The target was a PIN domain-containing protein from Bacteroidota.

Target sequence: MTYKTVFVDSDIILDMMLERDPFNKFSKMLFQEAKTKSFAIYTSALVFANLHYLIAKYFDRNIAKEQLRVLSKLITIISFDEEHVKLALSSEHVDFEDTVQYQIANKNNCDLIITRNTKHYKRFDIPVLTAEQFLRQL

Starting nanobody, numbered sequentially along the chain: QLQLVESGGGLVQAGGSMRLSCAASGSIANQNVGWHRQAPGKQRELVAAIVVGIPISDDSVKGRFTISRDNTKNTVYLQMNSLKVEDTAVYYCARYKFSLFFIAYWGQGTQVTVSS

In silico complex, binder last:
């Protein structure tokens, strides 16, 4: 199966931005391959808000904003709203944030979720791979 | 300590073209590099960068400016086309530490002046 729109979570992005080994090289390759292949990398506006909080906590708010401005040139940001939250709240899945991310990816017709934590998404009806697993299929 | 030296600036007519060069004293292979600019009385702003091998540019120069590099010469380039008076600024080369978080090294800058 050929995936065209792949949703990445915060950890995939942080692996690249913070150069977290050993995952960093796969995240970097993922972004590099999107430049030359027929797929696009998506993430949610919620992920951007979470990234700002995390980067600002360790560095400062101005650094966080600058880094996110650069990131926004590399990735497509998809919105979320009340509908995604309500669907997550009505779900029996215990991890609220993972459910919100799933709902965002699903309602925006993403083909695949890329994450380090594939177990977190295995109950959802969307394919889930690690960055390494996805890159091996290219 | 890495040194970055910009060259190629000067006076150019609006609508013209100019190419800036940034020579690095050490390897820039696999590094994130970029160009920023500062107009009088304004904050330094991103113009274009290569981040994880992907060229990006600010919306104000999209389609007009192209960043590139030659890793064998340790040189970063900025091709500037369709120049406008508002492009007048000092242009600075940068190498970033970590993918996106820190600018580790700045050049001394090269003046670009666009006349009408």
């Amino acid at each position: 199966m050929t995936y065209k729109t792949v949703f990445v979570d915060s950890d995939i992005i942080l692996d690249m931005m913070l150069e977290r080994d050993p995952f960093n090289k796969f995240s970097k390759m993922l972004f590099q391959e999107a430049k030359t292949k027929s797929f696009a990398i998506y993430t949610s506006a919620l992920v951007f808000a979470n990234l700002h909080y995390l980067i600002a906590k360790y560095f400062d708010r101005n650094i966080a904003k600058e880094q996110l401005r650069v990131l926004s040139k590399l990735i497509t940001i998809i919105s979320f709203d009340e509908e995604h939250v309500k669907l997550a709240l009505s779900s029996e899945h215990v991890d609220f944030e993972d459910t919100v991310q799933y709902q965002i990816a699903n309602k925006n017709n993403c083909d695949l979720i890329i994450t380090r934590n594939t177990k977190h998404y295995k109950r959802f009806d969307i394919p889930v791979l690690t960055a390494e697993q996805f890159l091996r299929q290219l | 300590q890495l040194q970055l030296v910009e060259s190629g600036g000067g006076l150019v007519q609006a609508g013209g073209s100019m190419r800036l060069s940034c020579a690095a004293s050490g390897s820039i292979a696999n590094q994130n590099v970029g160009w920023h600019r500062q107009a009088p009385g304004k904050q330094r702003e991103l113009v274009a960068a290569i981040v994880v091998g992907i060229p990006i540019s600010d919306d104000s120069v999209k389609g007009r400016f192209t960043i590139s590099r030659d890793n064998t010469k340790n040189t970063v380039y900025l091709q500037m086309n369709s120049l406008k008076v508002e492009d007048t600024a000092v242009y600075y080369c940068a190498r970033y530490k970590f993918s996106l978080f820190f600018i580790a090294y700045w050049g001394q800058g090269t003046q670009v002046t666009v006349s009408s």

All structures and binding outcomes described here were computed rather than measured.

The first candidate changed S to L at position 99, in the nanobody's CDR3 loop, and came out ahead in the prediction. The serine had formed a hydrogen bond to the backbone of target M16. Leucine instead lay against target M17, F59 and Q67, while its backbone bonded to that of M17. Nearby, binder F101 gained contact with target E66. This largely nonpolar patch seemed better served by a hydrocarbon side chain than by a small hydroxyl, and the candidate became the working design.

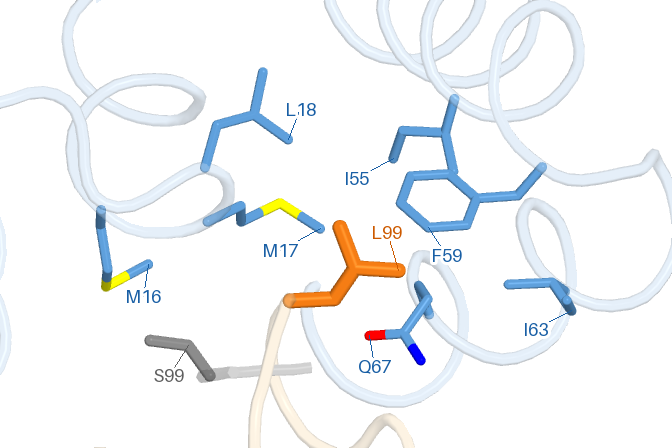
S to L at binder position 99, with the old side chain gray, the new one orange and target residues, including M16, M17, F59 and Q67, blue. The close-ups each come from a single predicted structure, whose polar contacts are dashed; the text follows the consensus of the predictions, so the two can differ.

Pairing S to Y at position 57, in CDR2, with F to G at position 101 brought a large predicted loss. Binder S57 had made a backbone hydrogen bond to target K73, and F101 had covered target E66, Q67 and V70. No reliable placement emerged for the mutant. Glycine would remove the ring and loosen the loop, a plausible cause, although the tyrosine could also have contributed.

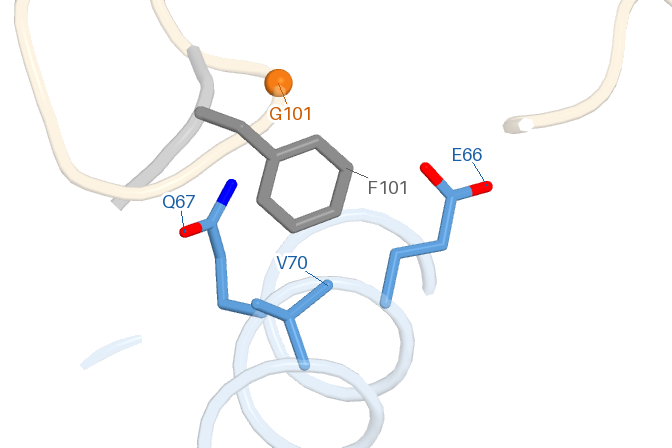
F to G at position 101, overlaid on the earlier pose beside target E66, Q67 and V70.

With F to K at position 98 and L to S at position 100, the next candidate fell far behind in the prediction. In the working design, F98 rested on target L18 and F59, and L100 on target M17, V70 and L71. The new complex was too uncertain to interpret, but a charge and a hydroxyl were probably poor partners for these hydrophobic surfaces.

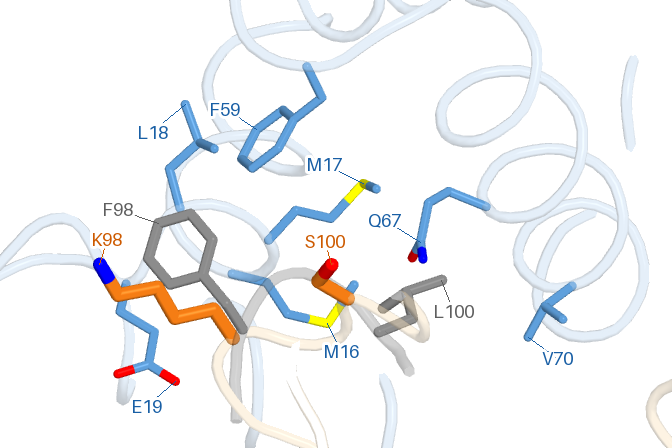
L to S at position 100 and F to K at position 98, overlaid on the earlier pose near target M17, L18, F59 and V70.

A candidate combining L to K at position 99 with F to M at position 101 gave a predicted loss. Lysine left the leucine's partners for target E19, giving up the backbone bond to M17. Methionine kept the backbone bond to target Q67 but none of the ring's packing, and binder L100 lost its own bond to Q67. Both flexible side chains appeared to seat the loop less securely.

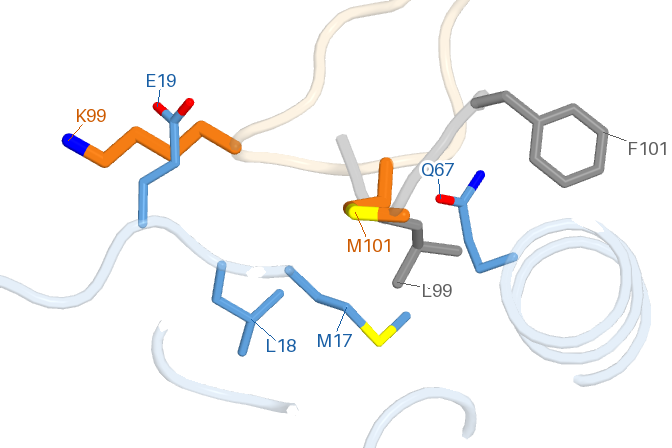
L to K at position 99 and F to M at position 101 near target M17, E19 and Q67, with the old binder overlaid on the new pose.

Changing K to Y at position 97 and L to I at position 99 came out behind in the prediction. Residue 97 only grazed target E19 in either form. Isoleucine reached the same partners as leucine, but its backbone bonded to target Q67 instead of M17. Binder L100 also lost its packing against target L71, and F101 against Q67. Branching closer to the backbone may have shifted the loop.

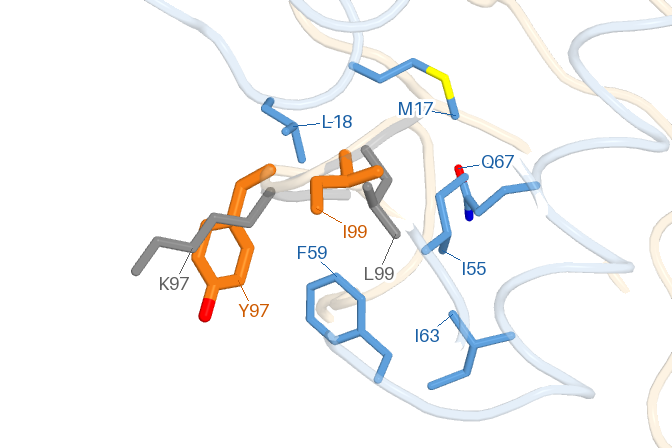
L to I at position 99 and K to Y at position 97, with target M17, F59 and Q67.

The mutations Q to Y at position 31, in CDR1, and F to Y at position 102, in CDR3, yielded a predicted gain. Binder residue 31 had no lasting target contact before or after. F102 had touched target I63, whereas tyrosine spanned both F59 and I63, and binder V52 picked up target K28. The broader aromatic contact offered the more direct explanation, though neither mutation was tested alone. Both entered the working design.

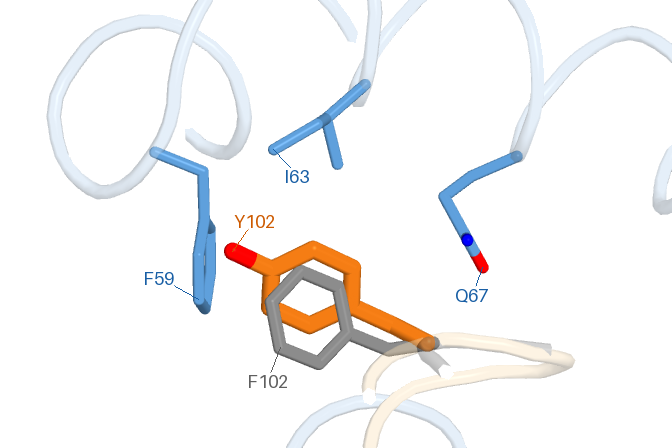
F to Y at position 102, with target F59, I63 and Q67.

On its own, I to E at position 54 in CDR2 produced a predicted loss. Glutamate retained the isoleucine's contacts with target K35 and L74 and added a salt bridge to K35, while binder V51 gained target V70. However, target K73 lost both its hydrogen bond with binder S57 and its salt bridge with the binder's framework residue D59. The new ion pair apparently could not repay those losses and the cost of placing a charge beside a leucine.

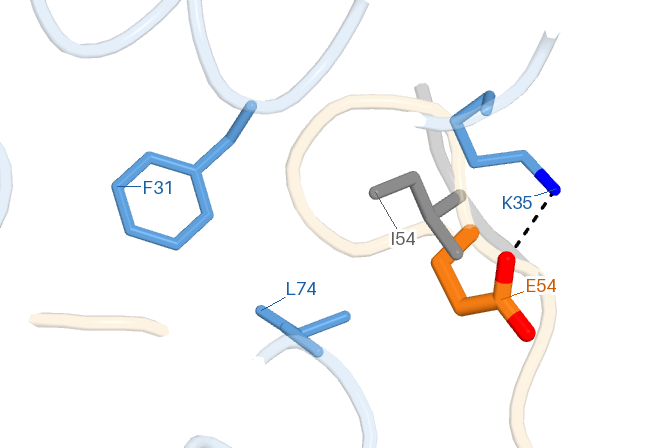
I to E at position 54, with target F31, K35 and L74.

Next came L to V at position 100 with Y to W at position 102, which finished far behind in the prediction. Leucine had reached target M16, M17, V70 and L71, but the shorter valine met only Q67. Tryptophan likewise settled on target Q67, leaving F59 and I63. Binder F98 and L99 also lost target F59, and L99 its backbone bond to M17, suggesting that the altered sizes had disturbed the whole loop's fit.

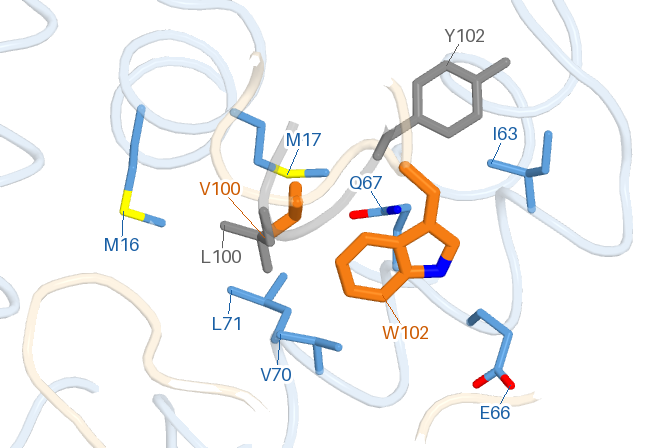
L to V at position 100 and Y to W at position 102, with target M17, I63, Q67, V70 and L71.

Changing V to I at position 51, in CDR2, and F to L at position 101 put the candidate ahead in the prediction. Valine had touched target L74, and the longer isoleucine reached V70 as well. Leucine preserved the phenylalanine's contacts with target E66, Q67 and V70, including the backbone bond to Q67, so a ring seemed unnecessary there. Fuller packing at position 51 may have helped, but the gain belonged to the pair, and both were carried forward.

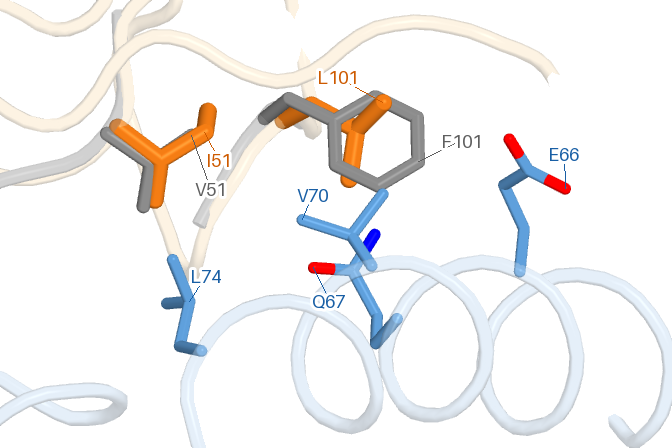
F to L at position 101 and V to I at position 51, with target E66, Q67, V70 and L74.

For L to I at position 99 with L to F at position 100, the result was a large predicted loss. Phenylalanine extended the packing of residue 100 to target M16, Q67 and L74. Yet residue 99 lost target F59 and the backbone bond to M17, binder I51 lost target L74, and L101 no longer packed against Q67. The larger ring may have won its contacts at its neighbours' expense, although the isoleucine was also suspect.

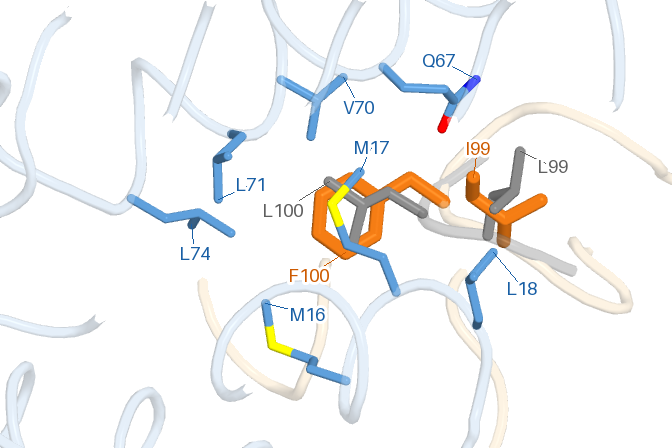
L to F at position 100 and L to I at position 99, with target M16, M17, Q67, V70, L71 and L74.

A candidate carrying G to H at position 53, in CDR2, and F to A at position 98 trailed the working design in the prediction. Histidine lay against target Q32 and hydrogen-bonded to it, where glycine had scarcely made contact. Alanine, however, could not reach the ring's partners, target L18 and F59. Binder I54 also lost target F31, and L101 lost E66. The missing packing probably outweighed the added polar bond.

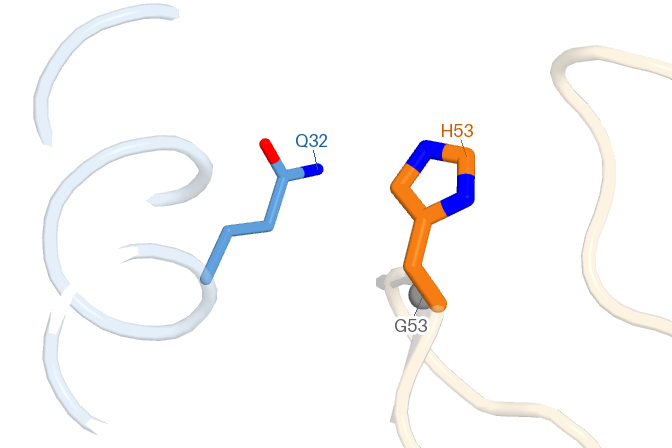
G to H at position 53, with target Q32.

Introducing I to R at position 56, in CDR2, and Y to F at position 102 led to a large predicted loss. Isoleucine had lain against target V70 and K73, and tyrosine against F59 and I63. The mutant could not be positioned with confidence. Arginine may have been repelled by target K73, while the other mutation undid part of an earlier favourable pair.

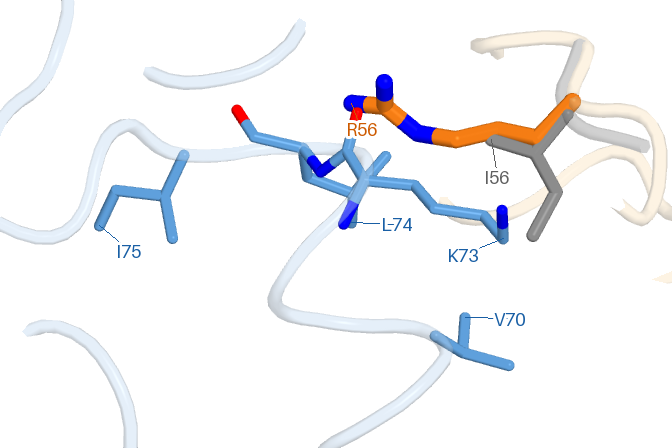
I to R at position 56, overlaid on the earlier pose beside target V70, K73 and L74.

With P to E at position 55, in CDR2, and L to I at position 99, the candidate came out far behind in the prediction. Proline had only brushed target K35, and glutamate found no steady partner. Isoleucine touched target M16 and M17 but gave up F59, Q67 and the backbone bond to M17. Binder F98 and Y102 also lost target F59, which met binder I103 instead. CDR3 again appeared displaced, though removing the rigid proline could have mattered too.

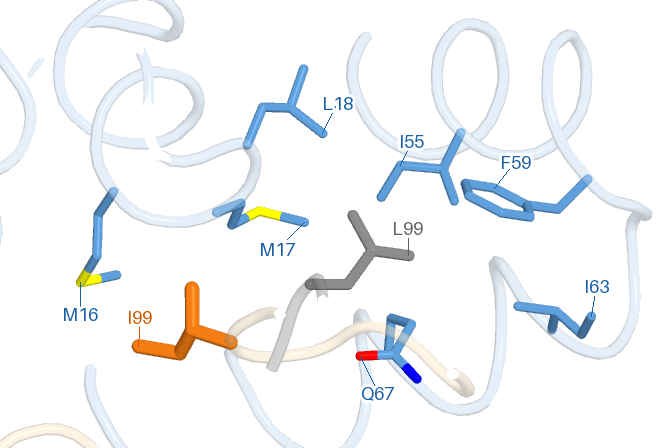
L to I at position 99, with target M16, M17, F59 and Q67.

Together, F to I at position 98 and L to H at position 99 caused a large predicted loss. Isoleucine left target L18 and F59 and merely skimmed M17 and E19. The more polar histidine lay against target M16, M17 and E19, without the backbone bond. Neither residue now covered target F59, a likely source of the penalty.

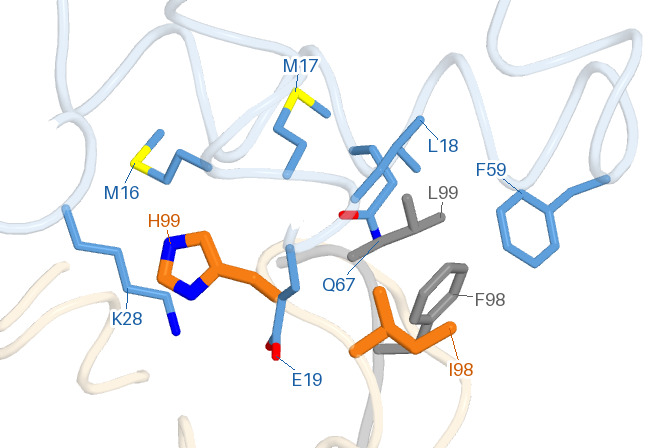
L to H at position 99 and F to I at position 98, with target M16, M17, L18, E19 and F59.

The combination of F to M at position 98 and L to S at position 100 landed far behind in the prediction. No dependable complex was obtained to show what became of the packing against target L18 and F59, or M17, V70 and L71. Serine at position 100 had now fared poorly alongside both a charged and a nonpolar residue 98, which pointed to a need for the leucine, although both candidates also lacked F98.

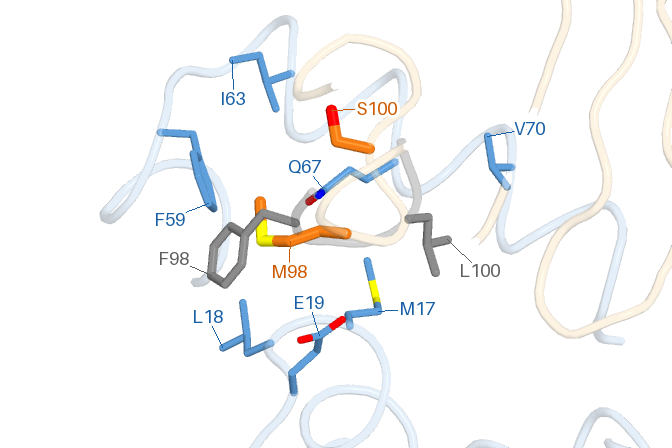
L to S at position 100 and F to M at position 98, overlaid on the earlier pose near target M17, L18, F59 and V70.

Changing I to V at position 56 and Y to W at position 102 registered a predicted loss. The shorter valine kept target K73 but no longer reached V70. Tryptophan met target F59 and I63 just as tyrosine had, so the contacts did not reveal whether its bulk carried a cost.

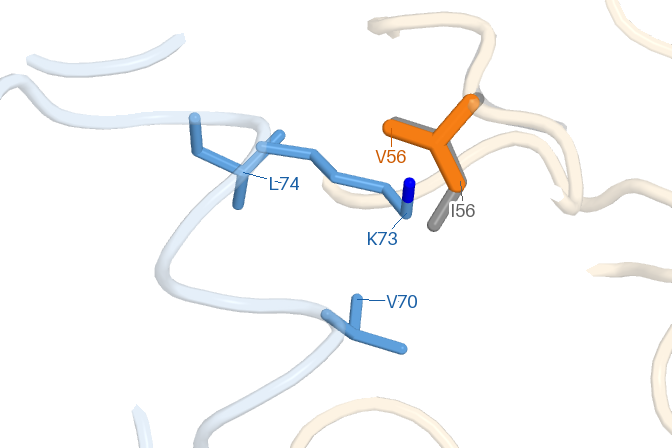
I to V at position 56, with target V70, K73 and L74.

The best design overall therefore carried Q to Y at position 31, V to I at position 51, S to L at position 99, F to L at position 101 and F to Y at position 102. It came out far ahead of the start in the prediction, with a confidently modelled interface.

Final sequence: QLQLVESGGGLVQAGGSMRLSCAASGSIANYNVGWHRQAPGKQRELVAAIIVGIPISDDSVKGRFTISRDNTKNTVYLQMNSLKVEDTAVYYCARYKFLLLYIAYWGQGTQVTVSS

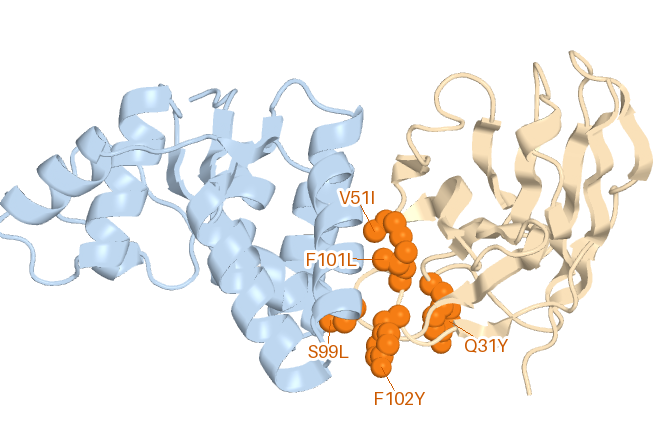
The whole final complex, with the target pale blue, the binder pale orange and the side chains that differ from the start as orange spheres.

The predictions favoured closely fitted hydrophobic side chains against the target's helices. In CDR3, this meant phenylalanine at 98 over target L18 and F59, tyrosine at 102 over F59 and I63, and leucines at 99, 100 and 101. The leucines covered the surface around target M17, Q67 and V70, anchored by backbone hydrogen bonds to M17 and Q67. In CDR2, isoleucines at 51, 54 and 56 covered the patch around target V70 and L74, and V52 met target M16 and K28. Binder S57 and D59 supplied polar partners for target K73.

Candidates fell behind in the prediction when they put a charge at binder position 54, 56, 98 or 99, replaced F98, shortened I56, or carried isoleucine or histidine at 99, a smaller or larger residue at 100, or tryptophan at 102. Most of these mutations came in pairs, so their individual costs remained uncertain. Across the series, the predictions favoured added contact that left the neighbouring packing and backbone bonds intact.